# Side-chain preferences of a minibinder against a KOW domain-containing protein

The target is a eukaryotic KOW domain-containing protein, or possibly one domain of it. Its binding site spans strands and loops, combining hydrophobic side chains, accessible backbone groups and several basic residues.

Target sequence: MVKFIKPGKVVLLLRGRYAGRKAVIVQQIDSGSKFHPFGHAIAIGIDRYPRKVTKRMGSSKVSKRSKIKPFIKIINYNHFMVTRYTFELETLKGIVTPETFREPSQREEAKKAIKRILEERYMSGKNRWFFTPIRF

The starting design, a helical minibinder of 66 residues: SKEERRRLKKELKRKAQEDAERYIEEEKDELSEEEAKELREYYDKKYEEIIKLSSRMIRIIIEILP

In silico complex, binder last:
Amino acid sequence: MVKFIKPGKVVLLLRGRYAGRKAVIVQQIDSGSKFHPFGHAIAIGIDRYPRKVTKRMGSSKVSKRSKIKPFIKIINYNHFMVTRYTFELETLKGIVTPETFREPSQREEAKKAIKRILEERYMSGKNRWFFTPIRF
Amino acid sequence: SKEERRRLKKELKRKAQEDAERYIEEEKDELSEEEAKELREYYDKKYEEIIKLSSRMIRIIIEILP
């Protein structure tokens, strides 16, 4: 198993509903054993990206434009590509586990917590590349 | 068109080499020589698979990994 696929790495999704989106690896699972020939990883990404804000905008407009809709997904290693970018996980590391995906309510609670953290990170100006949608 | 796809395929192959080397250069203090070799092989293999994707996805990949 390649060592550069690890928690905190930003990946580009190649397949599925979120193809073309960026996500950060939170946890590796099924590291490619004899009985599971493909590695999988839990990833957090952005479904709906925040809009750009300026210093002249009022607080209400900034709040509306800074909203983020996250997603969480278990992704096969063959369905993403590793980038050189990283995203500091800190509090995110413990929010999503394999157990989270067993219950719809756990998924929703996890997404609520992730939304808060990502919006906070975005507002601080960190990891701008991660929060920038791909332009076409 | 066949011509456009051939050009994108060629550009993608060049991009794979550039991305691997840029990653290696930025991480040289953290990557061993063996890990650097694995990273080059990873990008070579991954971009061979990416050639099979739609032209839209290939363009996205070219733009996101500057």

The binder's first helix meets target Lys9, Thr83 and Arg84. Its second lies against target Phe4, Leu14, Met81 and Val82, and its third reaches target Leu12, Ala19, Gly20, Ile134 and Phe136. All structures and binding outcomes are computed predictions, not measurements. Each variant is made from and compared with the current lead, initially the starting design.

## Met57 to Ile

The predicted affinity of the Met57 to Ile variant is lower than that of the current lead. In the third helix, methionine lies against target Ala19 and Gly20, whereas isoleucine only grazes Ala19. The shorter, branched side chain probably lacks the reach to cover these small residues.

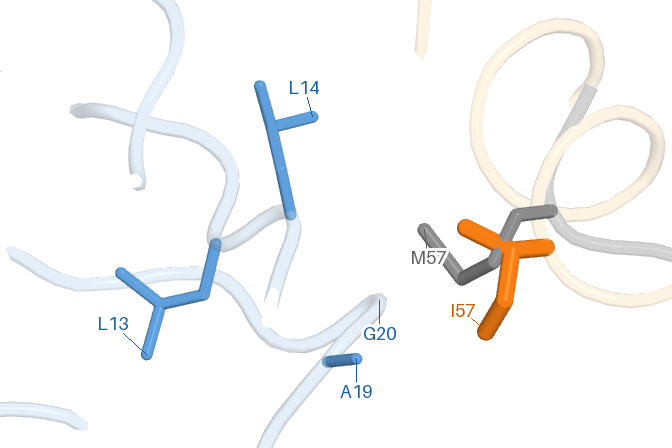
Met57 to Ile near target Ala19 and Gly20, with the old side chain gray, the new one orange and target residues blue. Only one of the repeated predictions is pictured each time, with dashes for its possible hydrogen bonds; the discussion ignores those that don't recur across predictions.

## Tyr42 to Met

For Tyr42 to Met, the prediction is impaired binding. This second-helix tyrosine rests against target Phe4 and Val82 and hydrogen-bonds to the Val82 backbone. Methionine has neither ring nor hydroxyl, which may explain the decline, but the variant cannot be placed reliably on the target.

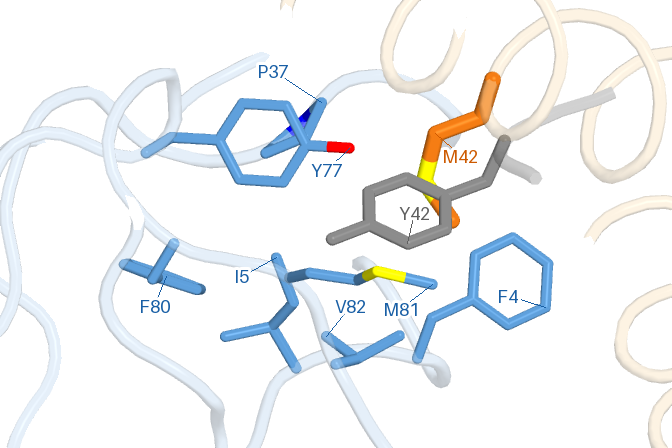
Tyr42 to Met, with target residues including Phe4, Met81 and Val82.

## Tyr23 to Gln

The Tyr23 to Gln variant is expected to associate less readily than the current lead. From the first helix, tyrosine hydrogen-bonds to target Lys9 and contacts Thr83 and Arg84. Glutamine can form hydrogen bonds but offers no broad aromatic face. Its binding geometry is uncertain, so lost packing is only a plausible explanation.

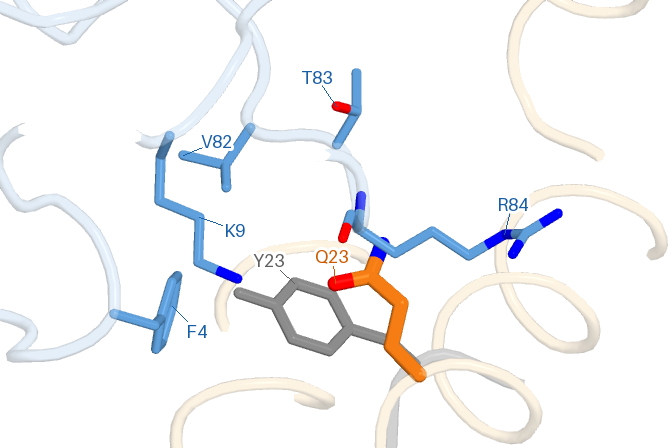
Tyr23 to Gln, laid onto the earlier design's pose beside target Lys9, Thr83 and Arg84.

## Met57 to Asp

Met57 to Asp is predicted to impair binding. Aspartate gives up methionine's packing against target Ala19 and Gly20 and makes no lasting contact. Binder Tyr42 gains interactions with target Met81 and the Phe80 backbone, apparently without compensating. As with isoleucine, the result suggests a need for long, nonpolar reach.

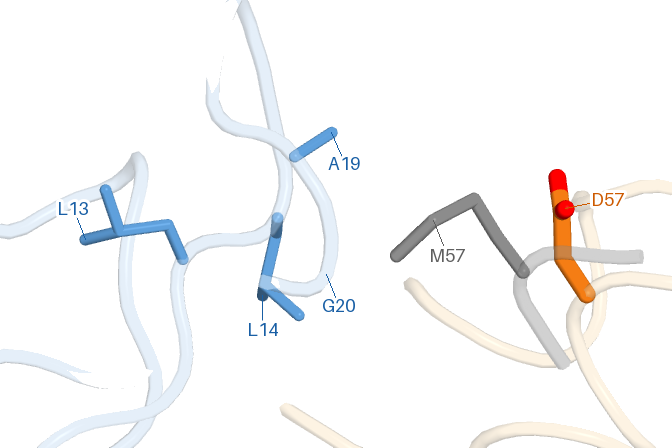
Met57 to Asp beside target Leu13, Leu14, Ala19 and Gly20.

## Ile50 to Trp

Computed affinity falls when Ile50 is mutated to Trp. In the second helix, isoleucine touches target Leu14 and Met81, while tryptophan retains only Met81. Farther away, binder Tyr23 and Glu27 lose their polar links to target Lys9, suggesting that the bulky ring shifts how the binder sits.

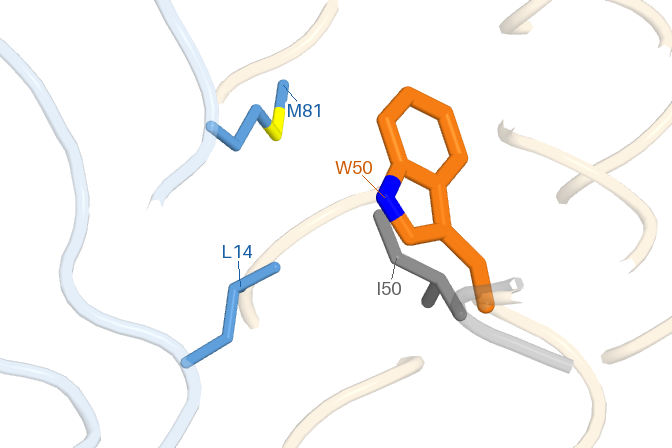
Ile50 to Trp beside target Leu14 and Met81.

## Tyr42 to Phe

The modelled effect of Tyr42 to Phe is weaker binding. Phenylalanine keeps the contacts with target Phe4 and Val82 and adds Ile5, but cannot hydrogen-bond to the Val82 backbone. Elsewhere, binder Glu49 pairs with target Arg15, and binder Arg22 leaves target Arg84. Since the mutation removes only the hydroxyl, its hydrogen bond probably matters.

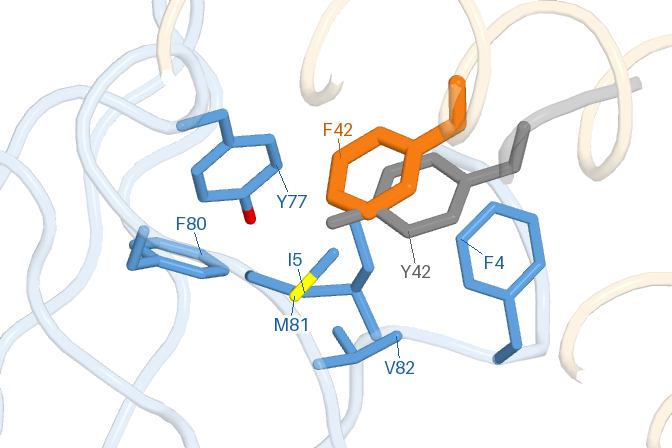
Tyr42 to Phe near target Phe4, Ile5 and Val82.

## Lys46 to Tyr

The Lys46 to Tyr variant is predicted to associate far less readily than the current lead. This second-helix lysine runs along target Met81 and hydrogen-bonds to the backbone of target Tyr77 and Phe80. A rigid ring probably cannot reproduce the geometry of its flexible, amine-tipped chain, although no dependable pose is available to confirm this.

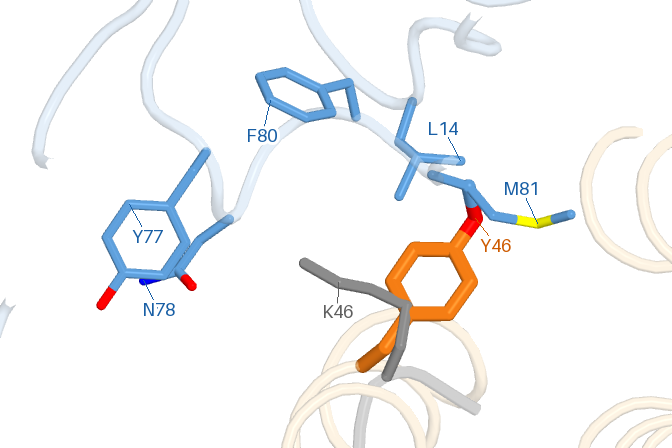
Lys46 to Tyr near target Tyr77, Asn78, Phe80 and Met81.

## Asp19 to His

Asp19 to His is predicted to improve binding greatly, and this variant becomes the current lead. The first-helix aspartate has no persistent partner. Histidine lies against target Thr83, Arg84 and Tyr85 and hydrogen-bonds to the Arg84 backbone. The backbone of binder Pro66 also gains a hydrogen bond to target Tyr85, while binder Tyr23 loses its bond to target Lys9. By combining a flat surface with polar nitrogens, the imidazole appears to recruit an idle position into the interface.

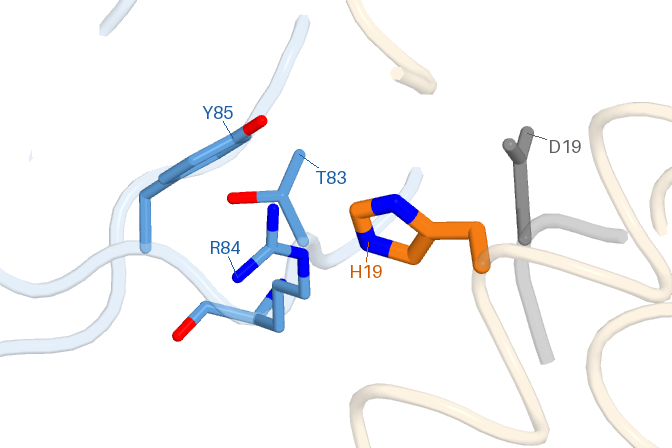
Asp19 to His beside target Thr83, Arg84 and Tyr85.

## His19 to Asn

Relative to the new lead, His19 to Asn has lower predicted affinity. Asparagine merely brushes target Arg84, giving up histidine's packing and backbone hydrogen bond. Binder Tyr23 regains its bond to target Lys9, but binder Arg56 and Pro66 lose theirs to target Phe136 and Tyr85, respectively. Polarity alone seems insufficient without the ring's size and shape.

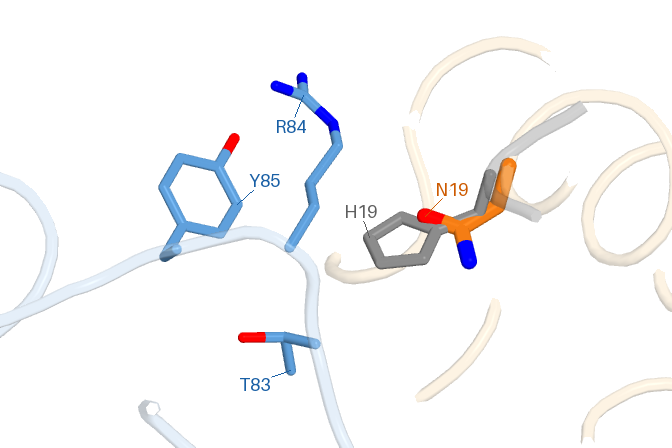
His19 to Asn beside target Thr83, Arg84 and Tyr85.

## Ile64 to Glu

For Ile64 to Glu, impaired binding is expected. The third-helix isoleucine contacts target Leu12, Lys22, Trp129 and Ile134. Glutamate forms a salt bridge with that lysine but loses the tryptophan contact, and binder Ile61 separates from target Leu12. The ion pair probably fails to repay the cost of placing a charge in largely hydrophobic surroundings.

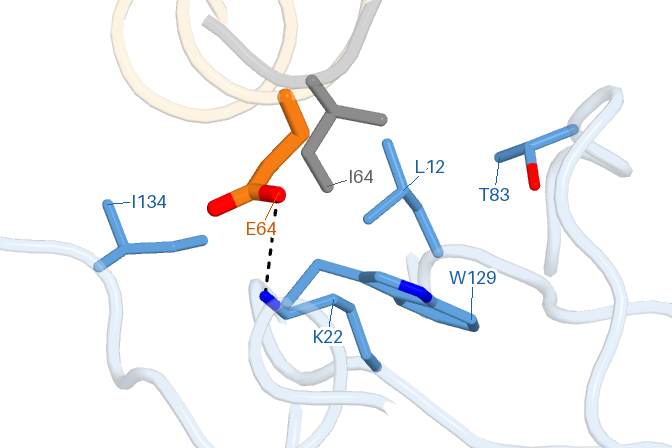
Ile64 to Glu near target Leu12, Lys22, Trp129 and Ile134.

## Tyr23 to Trp

The Tyr23 to Trp variant is modelled as associating more readily, and it becomes the current lead, retaining His19. In the preceding lead, tyrosine contacts target Phe4, Lys9, Thr83 and Arg84 and hydrogen-bonds to the Phe4 backbone. Tryptophan forfeits that bond but keeps the packing and extends it to target Val82. Together with the glutamine result, this suggests that aromatic area matters more here than hydrogen bonding.

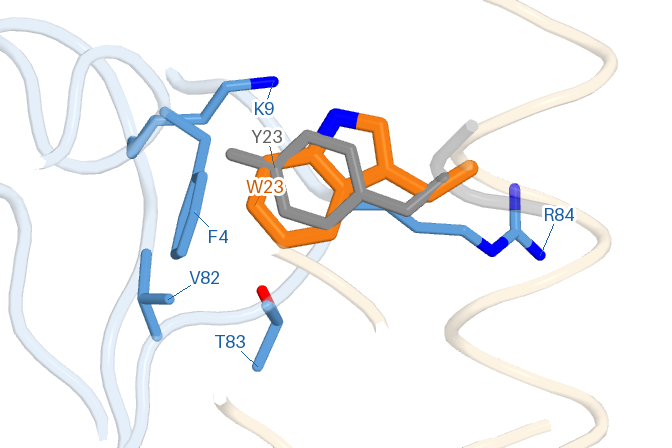
Tyr23 to Trp among target Phe4, Lys9, Val82, Thr83 and Arg84.

## Ile50 to Val

Ile50 to Val makes little difference to predicted binding and is not carried forward. In the current lead, isoleucine only skims target Leu14 and Met81. Valine settles against Leu14, while binder Lys46 picks up contact with target Met81. The position seems to accommodate compact aliphatic residues more easily than tryptophan.

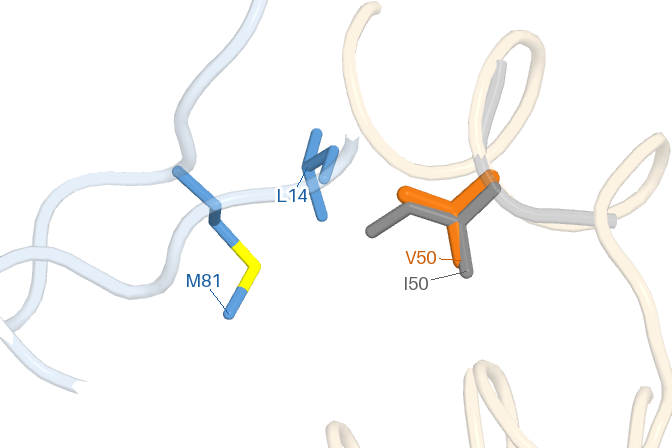
Ile50 to Val beside target Leu14 and Met81.

## Tyr42 to Asp

The computed affinity of the Tyr42 to Asp variant is far below that of the current lead. Aspartate abandons target Phe4 and Val82, instead touching target Met1 and hydrogen-bonding to its backbone. Binder Lys46 also loses its bonds to the backbone of target Tyr77 and Asn78. Taken together, the substitutions at position 42 suggest that both ring and hydroxyl contribute.

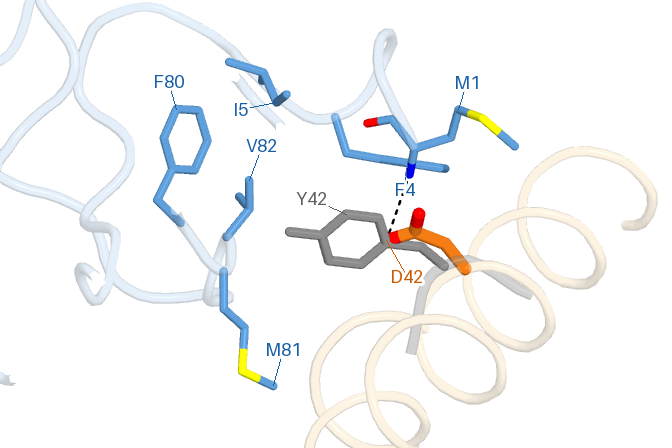
Tyr42 to Asp near target Met1, Phe4 and Val82.

## Ile64 to Val

For Ile64 to Val, the prediction is essentially unchanged binding, so isoleucine stays. Valine loses contact with target Lys22 and Thr83 but retains Leu12, Trp129 and Ile134. Considered alongside glutamate, it suggests that nonpolar character counts for more here than exact length.

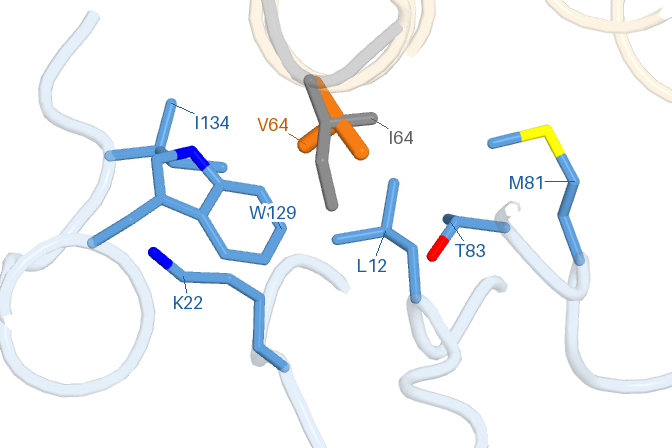
Ile64 to Val near target Leu12, Lys22, Trp129 and Ile134.

## Ile61 to Ala

The Ile61 to Ala variant is expected to associate more readily, and Ala61 joins His19 and Trp23 in the current lead. The third-helix isoleucine contacts target Leu12, Leu14 and Met81, whereas alanine scarcely reaches Leu12 and Met81, so its own contacts do not explain the gain. The smaller residue may let the second helix settle: binder Ile50 now rests against target Leu14 and Met81, and binder Lys46 against Met81, although it loses a hydrogen bond to the target Asn78 backbone.

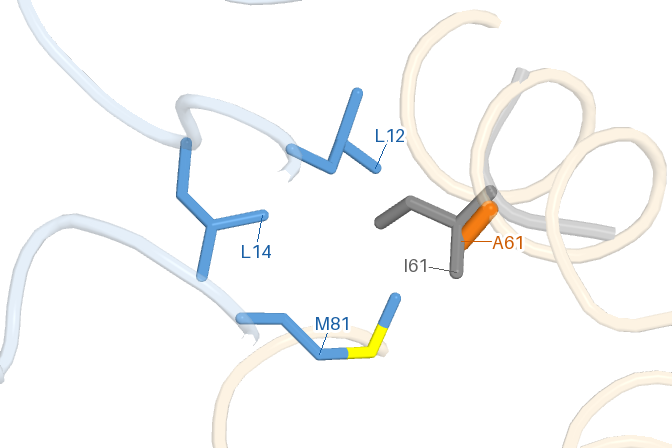
Ile61 to Ala beside target Leu12, Leu14 and Met81.

## Leu31 to Phe

Leu31 to Phe leaves modelled binding about the same and is not retained. Leucine, in a binder loop, has no stable contact with the target. Phenylalanine reaches target Phe4, and binder Lys46 recovers its bond to the target Asn78 backbone. The contacts do not explain why these additions bring no clear benefit.

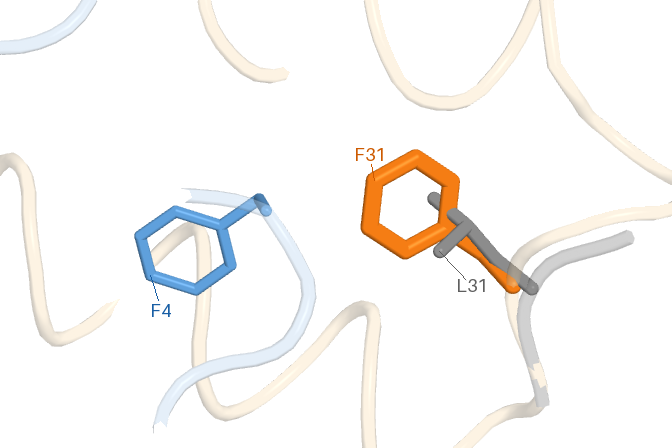
Leu31 to Phe beside target Phe4.

## Arg22 to Ile

The predicted affinity of the Arg22 to Ile variant roughly matches that of the current lead, which is kept. In the first helix, isoleucine preserves arginine's packing against target Arg84 while removing the close approach of like charges. Any benefit may be offset elsewhere: contacts appear with target Met1 and Phe4, but binder Glu27 loses its salt bridge to target Lys9, and binder Ile50 leaves target Met81.

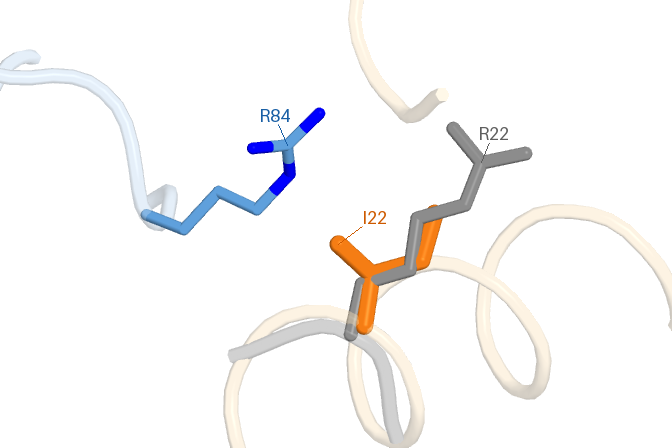
Arg22 to Ile beside target Arg84.

## Asp19 to His, Tyr23 to Trp and Ile61 to Ala combined

The best design overall carries these three mutations and is predicted to bind far better than the starting design, with a confidently modelled interface.

Final sequence: SKEERRRLKKELKRKAQEHAERWIEEEKDELSEEEAKELREYYDKKYEEIIKLSSRMIRIAIEILP

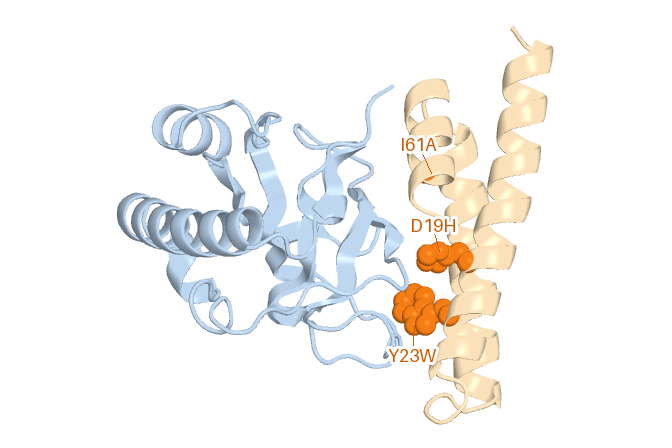
The whole final complex, with the target pale blue, the binder pale orange and side chains that differ from the start as orange spheres.

The predictions favor a binder that covers the target segment from Phe80 to Tyr85 and hydrogen-bonds to its backbone. In the binder's first helix, this means histidine at position 19 and a large aromatic residue, preferably tryptophan, at 23. Binder Glu26 and Glu27 pair with target Arg84 and Lys9, though neither is tested by mutation. In the second helix, the preferred residues are tyrosine at 42, apparently for both ring and hydroxyl, and lysine at 46, which reaches the target backbone.

Across the hydrophobic surface around target Leu12 and Leu14, the predictions favor nonpolar residues sized to each binder position: isoleucine or valine at 50 and 64, a long methionine at 57 and a small alanine at 61. They disfavor acidic residues at 19, 42, 57 and 64, amides in place of the rings at 19 and 23, and bulky aromatics at 46 and 50. Adding a ring at 31 or removing the charge at 22 brings no clear predicted gain.